# Mutations in a minibinder designed against lysozyme

The target was lysozyme, with the sequence: MSIKNFFDAARQIAGGKLTQAQVDDLNKVIDRLSPSGMTTSDTGINLISTFEGTRLTAYDDGVGVWTIGIGTTIYPNGTKVKKGDTCTSEQAKTYFKHDLVKFENVVNESVKVPLSQNQFDALVSLTYNIGSGAFKNSTLLKLLNNGDYQGAADQFPAWKKAGGRVLEGLVKRRAAERSLFLKK

The starting design was a 66-residue minibinder: EDEKNYVRISKEEVREFVANFTPEEKEQLREAYEEAAKISYIPGSRLFPKELVKELAKKHGLDYDV

Co-folded model of the target and the binder:
């Protein structure tokens, strides 16, 4: 939503005109709604891309869903990745940063205790892989919000299975995420 | 609601899941993903209807009951 559209909507709600006090209050809200929450650092992006891989030419994911970069299937402009598409490494990173916003928002909204950048990056990596629902309902999050950072770290290995089987790739991924969470 | 009727499979796991599926079964999954993605797009993973996953997993002897 553009700033213009935001103010247009506010005028509609207010009956057509905003007072200066209302404008001032709305500008304060915009400042608070800007990306003031944490965002994933290059460390976190590198961690996730290590396990997801990076492809500069679109590829079939196994079921005909065209995929590019670090797992992007829909570009930031909303169009689908298609066969033959290419991108640069910088474009792949840009697309992936857009993809991460939803998961960053989940971590920022769900965690009620201070996080280091490494801890944030590790949680975004976990949430991206296991899904927002699993993270929000996790014992990890409950322990973390109770101030038990070590207990939270010990929960990362809980997500080592897919389809009822332990996958070594998930075991390694969880260990790397836990190590990052504990770093510092 | 919609999550109860869907199974989330990560991008990295999709290839393993469909390794022995026929082209028709893969196309069935692709179409189901595209319909689910219109309602709920989750980067990095694919949502598939739970009953379709159960049916195909059973047919191929896979342990996908979650």
């Amino acid at each position: 939503m553009s700033i213009k559209n935001f103010f247009d909507a506010a005028r509609q709600i207010a009956g057509g005109k905003l007072t200066q006090a209302q404008v001032d209050d709305l500008n304060k809200v915009i400042d608070r709604l800007s990306p003031s929450g944490m965002t994933t650092s290059d460390t976190g992006i590198n961690l996730i891309s290590t396990f997801e891989g990076t492809r500069l030419t679109a590829y079939d994911d196994g079921v005909g869903v065209w995929t590019i970069g670090i797992g992007t299937t829909i570009y930031p402009n909303g169009t689908k990745v298609k066969k033959g598409d290419t991108c640069t490494s910088e474009q792949a990173k840009t697309y992936f940063k857009h993809d991460l916003v939803k998961f960053e928002n989940v971590v920022n909204e769900s965690v009620k205790v201070p996080l280091s950048q490494n801890q944030f990056d590790a949680l975004v990596s976990l949430t991206y892989n296991i899904g927002s629902g699993a993270f929000k309902n996790s014992t990890l999050l409950k322990l973390l919000n109770n101030g038990d950072y070590q207990g939270a770290a010990d929960q990362f290995p809980a997500w080592k299975k897919a389809g009822g089987r332990v996958l070594e790739g998930l075991v390694k991924r969880r260990a790397a995420e836990r190590s990052l969470f504990l770093k510092k | 609601e919609d999550e109860k009727n869907y199974v989330r499979i990560s991008k990295e796991e999709v290839r393993e899941f469909v390794a022995n599926f026929t082209p028709e079964e893969k196309e069935q999954l692709r179409e189901a993903y595209e319909e689910a993605a219109k309602i709920s797009y989750i980067p990095g993973s694919r949502l598939f209807p739970k009953e379709l996953v159960k049916e195909l997993a059973k047919k191929h002897g896979l342990d996908y009951d979650v």

All structures and all effects on binding described here were computed, and none was measured.

## Variant 1: R15H + Y41M

R15H + Y41M probably left the binder holding the target far less tightly than the starting design, which served as the first working design. R15, in the binder's first helix, had hydrogen-bonded to the backbone of target D60. Y41, in a loop, had hydrogen-bonded to target T73 and rested against I74. Histidine lacks the reach of arginine, and methionine has neither the ring nor the hydroxyl of tyrosine. Either change could have mattered, but the variant could not be placed reliably on the target. Neither was kept.

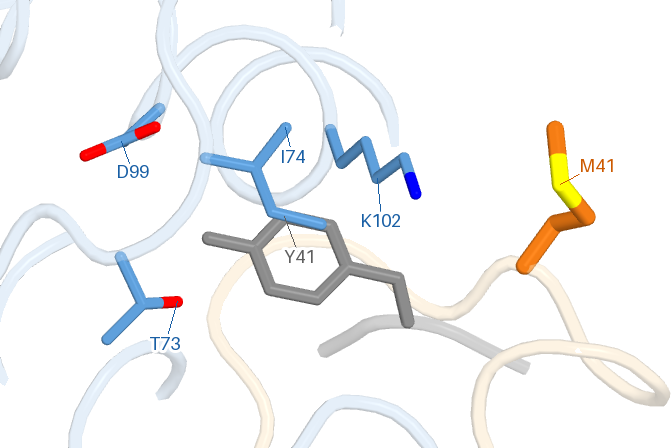
Y41M near target T73, I74, D99 and K102, with the variant laid onto the earlier pose (old side chain gray, new side chain orange, target residues blue). The close-ups each come from a single predicted structure, whose polar contacts are dashed; the text follows the consensus of the predictions, so the two can differ.

## Variant 2: R15N + Y64L

The interface after R15N + Y64L was predicted to be much less stable, and both mutations were discarded. Asparagine may have been too short to reach the backbone of target D60, while leucine removed the ring that Y64, in a binder loop, had laid against target G163. The binding mode was again uncertain. Both shorter replacements for R15 had now fared badly, although each came with a second mutation.

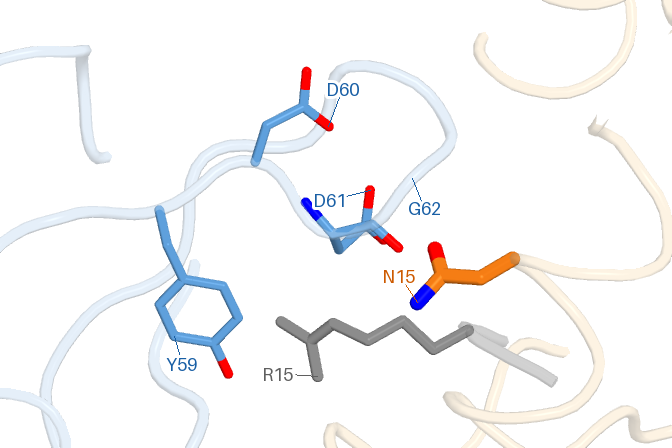
R15N near target Y59, D60, D61 and G62.

## Variant 3: R8L + R46F

In the predictions, R8L + R46F underperformed the working design and was dropped. R8, on the binder's first strand, had hydrogen-bonded to the backbone of target N129 and I130 and lain against I130 and G131. R46, on the second strand, had formed a salt bridge with target D61 and a hydrogen bond to T67. No dependable pose emerged, but hydrophobic side chains can supply neither charge nor hydrogen-bond donors, which probably made them poor substitutes at these polar sites.

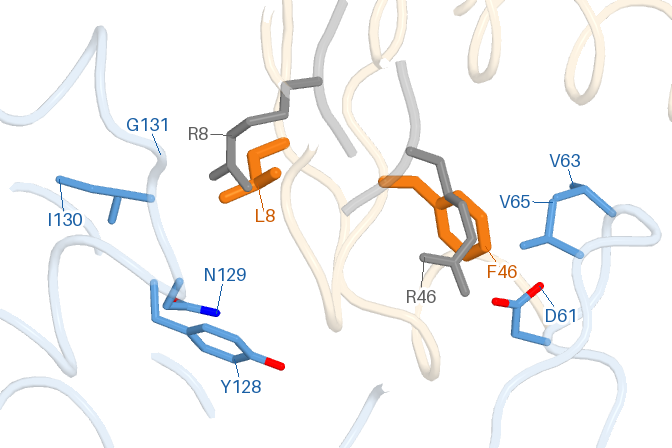
R46F and R8L with target D61, V63, V65 and Y128 to G131.

## Variant 4: E34D + Y41F

E34D + Y41F likely weakened binding, although both changes were conservative. E34, in the binder's second helix, had paired with target K80, and aspartate holds the same charge on a shorter arm. Phenylalanine preserved the ring of Y41 but lacked the hydroxyl for bonding to target T73. Reach or hydrogen bonding may therefore have mattered, though the complex was too uncertain to show which. The working design was unchanged.

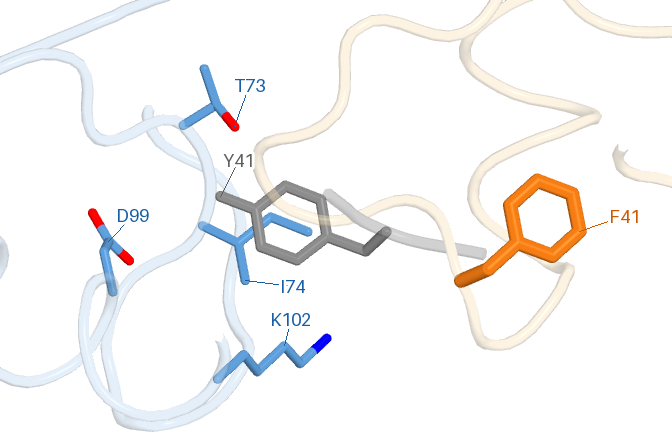
Y41F, laid onto the earlier pose, near target T73, I74, D99 and K102.

## Variant 5: K11N + R30S

With K11N + R30S, the modelled interface was far less stable, and the pair was set aside. K11, in the first helix, had formed a salt bridge with target E52, hydrogen-bonded to the E52 backbone and to Y59, and lain against G71. R30, in the second helix, had covered target V63 and G64. The variant had no well-defined pose. Both replacements were short and neutral, so they plausibly gave up the salt bridge and much of the packing.

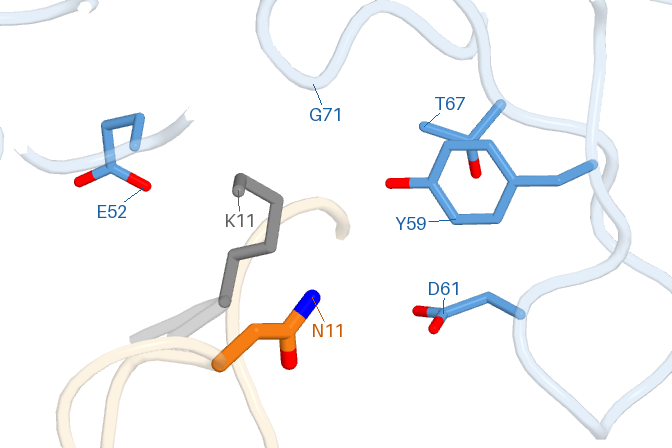
K11N among target E52, Y59, D61, T67 and G71.

## Variant 6: E13N + K26A

E13N + K26A fell far below the working design in the calculations and was not retained. E13, in the first helix, had rested on target A162, and K26, in the second, had only grazed target G62 and V63. The variant could not be positioned with confidence, and these modest contacts did not explain so large an effect.

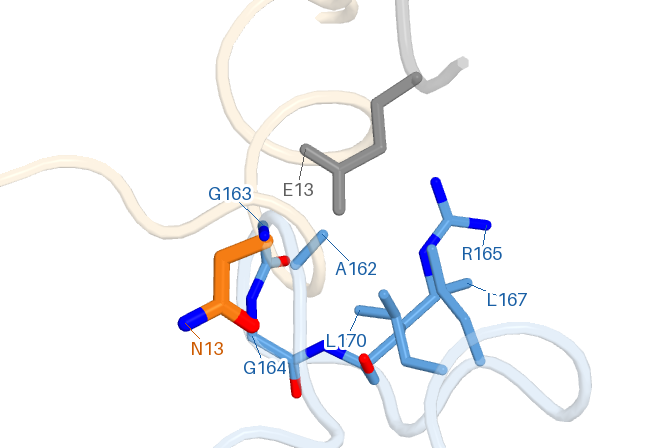
E13N, laid onto the earlier pose, near target A162 to R165, L167 and L170.

## Variant 7: K11L + P43R

K11L + P43R was expected to loosen the binder's hold on the target, and neither mutation was adopted. Leucine removed the amine through which K11 had engaged target E52. P43, in the same binder loop as Y41, had sat against target D99 and F103. Arginine might in principle pair with D99, but it is much larger and more flexible than proline and would bring a positive charge near target K102. Without a trustworthy pose, these explanations remained tentative.

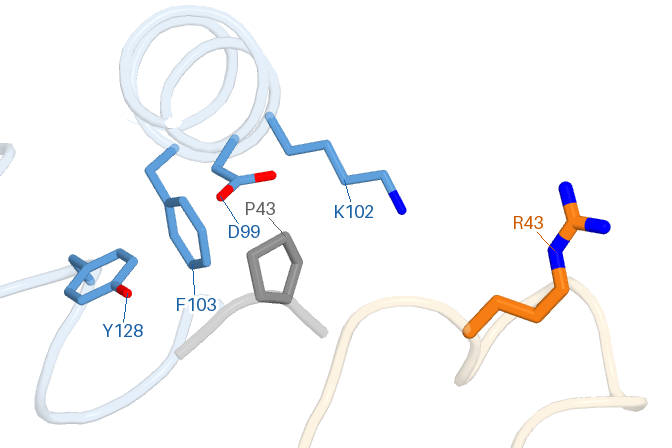
P43R, laid onto the earlier pose, near target D99, K102, F103 and Y128.

## Variant 8: K11V

The interface after K11V alone was predicted to be much less stable, so lysine was retained. No convincing pose was found. Valine is short, branched and unable to form the side-chain bonds that K11 had made with target E52 and Y59. This variant isolated the position and agreed with those carrying asparagine or leucine there, suggesting that the site needs a long, positively charged side chain.

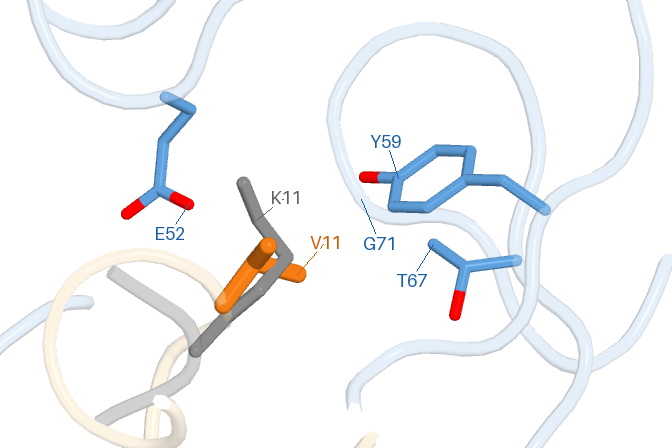
K11V near target E52, Y59, T67 and G71.

## Variant 9: S10P + E12Q

S10P + E12Q outperformed the working design in the predictions and replaced it. S10, at the end of the first strand, had only brushed target N129, whereas proline packed against A162 and L170. E12, in the first helix, had formed a salt bridge with target R173 but also sat near the like charge of E52. Glutamine gave up the salt bridge and hydrogen-bonded to the backbone of target F51.

Relief of repulsion and better nonpolar packing could both have contributed. The gain came despite the loss of the bond from binder K11 to target Y59 and of the contacts of binder R8 with G131 and binder E13 with A162. Binder I42 newly touched target G131.

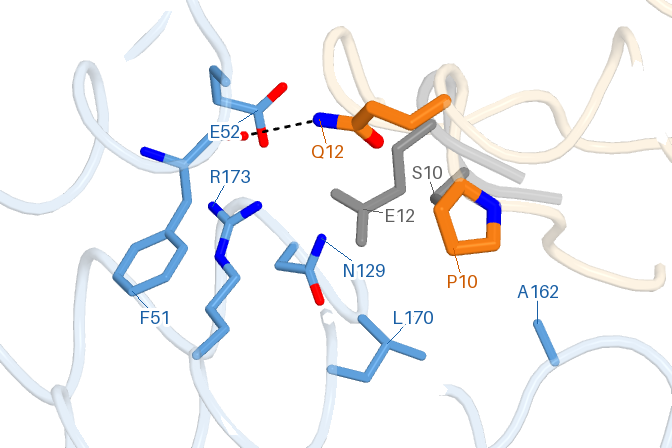
E12Q and S10P with target F51, E52, N129, A162, L170 and R173.

## Variant 10: P10M + V14M

P10M + V14M probably made binding far weaker, and the working design kept P10 and V14. P10 had lain against target A162 and L170, and V14, in the first helix, against target D61, G62 and V63. Methionine is also nonpolar, but its long, flexible chain may have fitted poorly where compact residues had sat. The variant's placement was too uncertain to confirm this at either site.

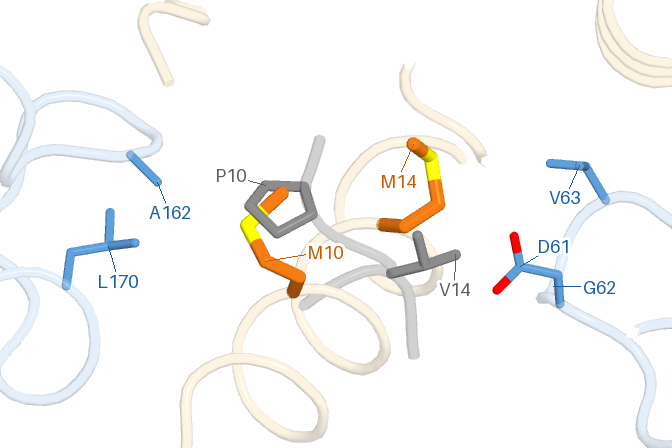
V14M and P10M with target D61, G62, V63, A162 and L170.

## Variant 11: A32G + A37L

The computed interface after A32G + A37L was more stable, and this variant became the working design. Neither alanine, both in the second helix, had made a persistent contact with the target. G32 made none either, but L37 reached target I74, a natural hydrophobic partner. Binder K26 and F48 also settled against target V63, and binder Y41 against D99, while Y41 lost a hydrogen bond to T73 and P10 lost contact with L170. The leucine offered the more direct explanation, although it was not tested apart from the glycine.

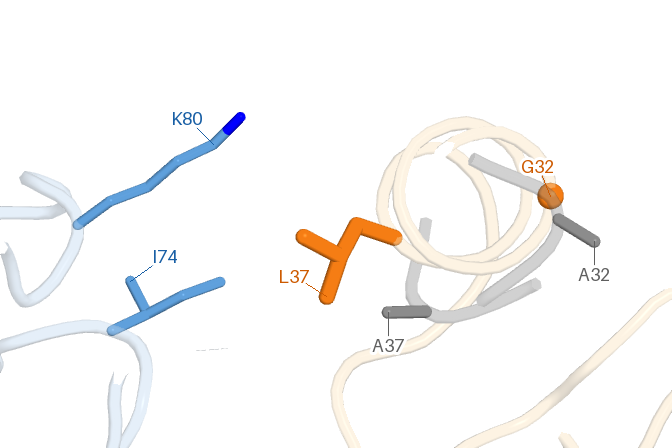
A37L and A32G with target I74 and K80.

## Variant 12: Q12R

Q12R was computed to underperform the working design, so glutamine stayed. Q12 by then touched target F51 and E52 only lightly, whereas arginine hydrogen-bonded to the F51 backbone. Binder P10 regained target L170 and binder S45 bonded to the N129 backbone, but binder Y41 lost a bond to the I74 backbone. The added contacts thus brought no net benefit. With acidic E52 and basic R173 both nearby on the target, either charge at position 12 may meet some repulsion, which a neutral amide avoids.

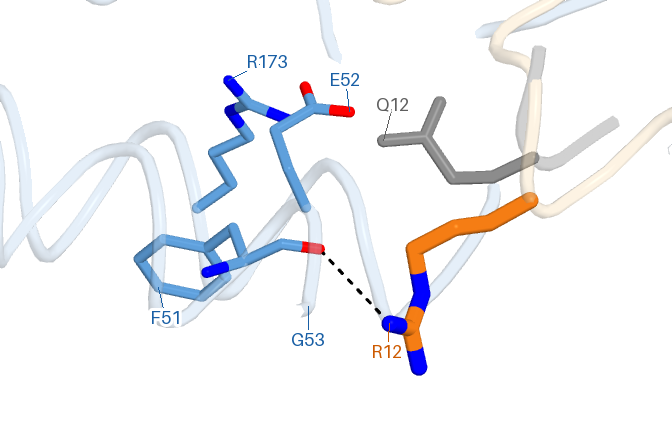
Q12R near target F51, E52, G53 and R173.

## Variant 13: Y33W + L37Y

Y33W + L37Y likely left the binder less tightly bound and was not carried forward. Y33, in the second helix, had packed against target V65 and hydrogen-bonded to T73, and tryptophan kept only the packing. Tyrosine at position 37 still contacted target I74, as leucine had. Binder Y41 meanwhile lost its bond to the T73 backbone and its packing against D99. The bulkier rings may have disturbed this neighborhood without finding new partners.

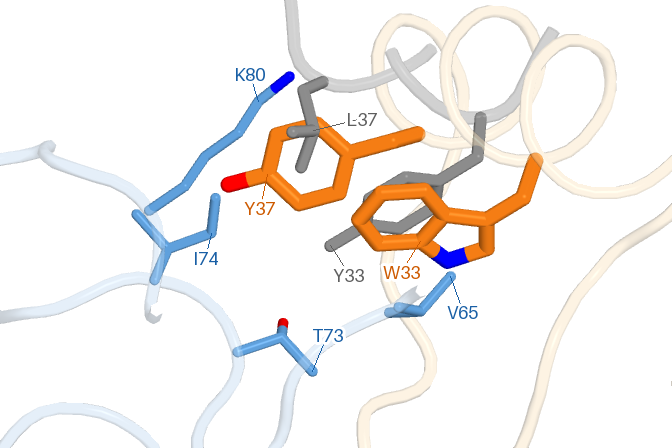
Y33W and L37Y with target V65, T73, I74 and K80.

## Variant 14: S40E + G44L

After S40E + G44L, the interface was predicted to be far less stable, and both loop mutations were rejected. Binder S40 had hydrogen-bonded to target K102, and binder G44 had lain at the edge of target E52 and Y128. Although glutamate could in principle pair with K102, no reliable complex formed in the model. Leucine may have lacked room, or the loop may have needed a backbone shape that glycine adopts more readily.

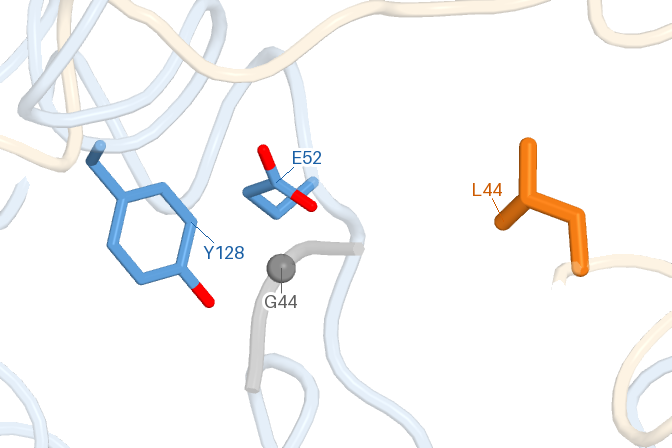
G44L, laid onto the earlier pose, near target E52 and Y128.

## Variant 15: I42N

I42N surpassed the working design in the modelling and was carried forward. The loop isoleucine had made only marginal contact with target F103, whereas asparagine hydrogen-bonded to target K102. The backbone of binder Y41 also bonded to K102, and binder R8 gained a bond to the backbone of target I130. This single mutation appeared to exchange a little-used hydrophobic group for an amide suited to the nearby lysine.

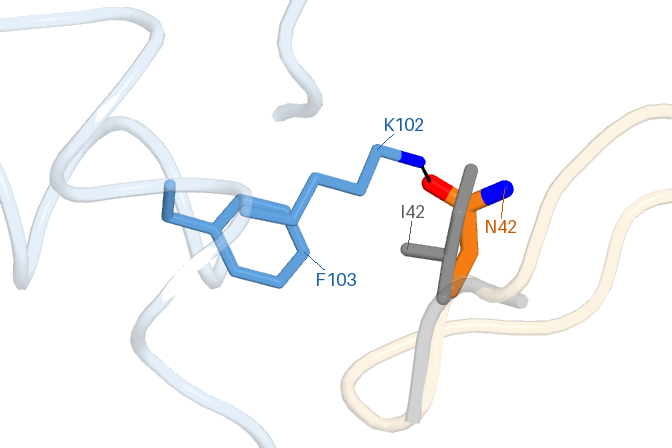
I42N near target K102 and F103.

## Variant 16: R30H + P43D

R30H + P43D probably weakened binding severely, and the pair was discarded. R30 had covered target V63 and G64, and P43 had nestled against target D99, F103 and Y128. Neither replacement kept a consistent contact. The binder shifted on the target, with R8 losing its hold on target I130 and K11 its salt bridge to target E52. Aspartate would plausibly be unwelcome beside D99 and the aromatic rings, and histidine may have been too short to replace R30.

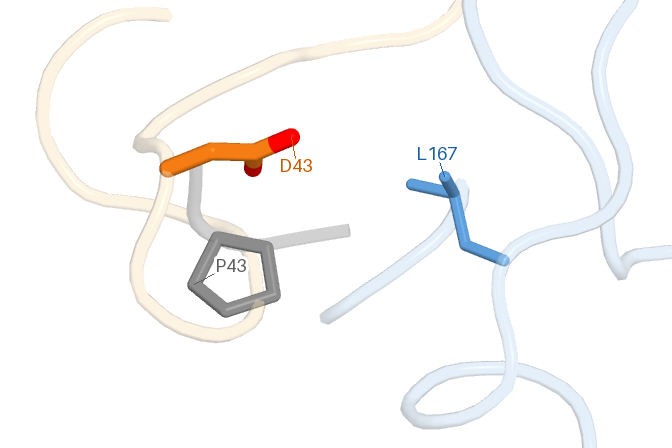
P43D with target L167, shown with the earlier binder laid onto the new pose.

## Variant 17: V14T + N42D

The modelled interface after V14T + N42D was less stable, leaving the working design in place. V14 had contacted target D61 and V63, and the more polar threonine retained only V63. D42 lost the hydrogen bond that N42 had made to target K102, despite its complementary charge, perhaps because acidic target D99 lay near this loop. Binder K11 and Y41 gained some contacts, but K11 lost its bond to the E52 backbone, and Y41 its bonds to D99 and the T73 backbone.

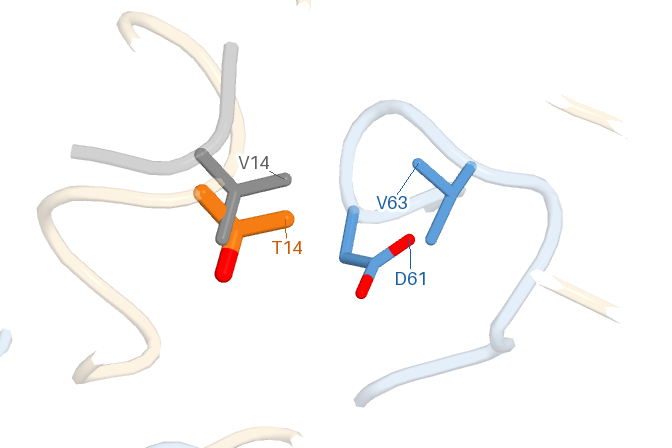
V14T near target D61 and V63.

## Variant 18: S40L + D63N

S40L + D63N trailed the working design in the predictions and was not kept. Binder S40 had by then only skimmed target K102, and leucine made no lasting contact. Binder D63, in a loop, had lain at the fringe of target G163 and G164, and asparagine remained peripheral, near G163 and R165. Binder Y41 lost its packing against target D99, so the larger neighbor may have unsettled its loop, but the contacts gave only a partial explanation.

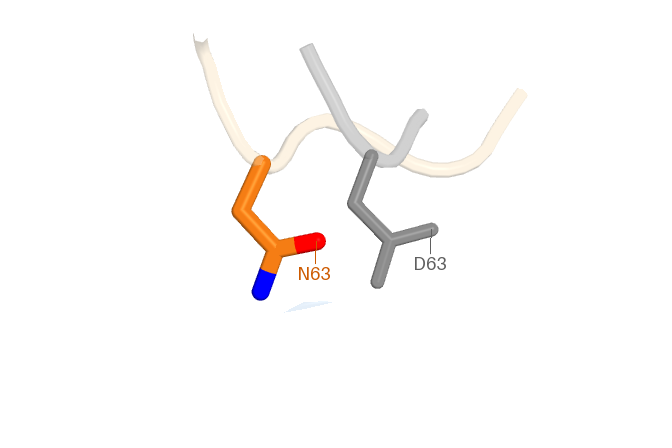
D63N, with no target residue close enough to be drawn.

## The resulting design and the target's preferences

The best design carried S10P + E12Q + A32G + A37L + I42N. It had a confidently modelled interface and was predicted to bind far better than the starting design.

Its sequence was: EDEKNYVRIPKQEVREFVANFTPEEKEQLREGYEEALKISYNPGSRLFPKELVKELAKKHGLDYDV

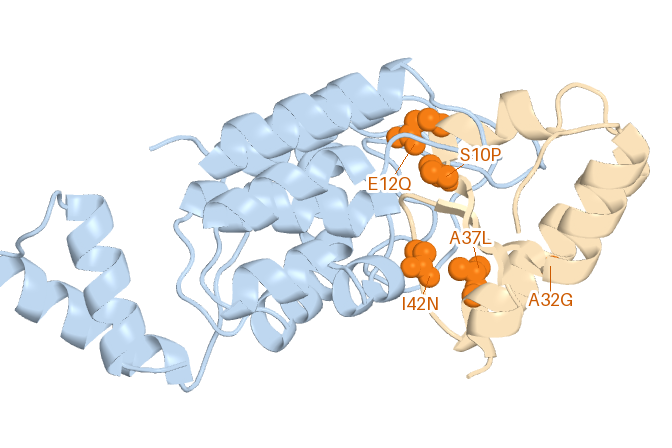
The final complex, with the target in pale blue, the binder in pale orange and the side chains that differ from the start as orange spheres.

The predictions favored long, basic binder side chains at the polar sites: K11 against target E52, R46 against D61 and T67, R15 at the D60 backbone, and R8 at the backbone of Y128 to I130. Only K11 was tested alone. Acidic binder residues E16 and E34 complemented target R165 and K80.

Target V63 was the center of the nonpolar contact, surrounded by binder V14, V18, K26, L29, R30 and F48. Beside it, the models favored leucine at binder position 37 against target I74, and tyrosines at 33 and 41 that combined packing with hydrogen bonding around target T73. Compact binder residues were preferred at P10, at P43 against target D99, F103 and Y128, and at G44, though this evidence came from paired mutations.

Neutral amides were favored at binder positions 12 and 42, where the nearby target surface carried both charges. The predictions argued against adding a charge at those positions or at 43, shortening or neutralizing the basic anchors, and adding bulk at 10, 14, 33 or 44, or beyond leucine at 37.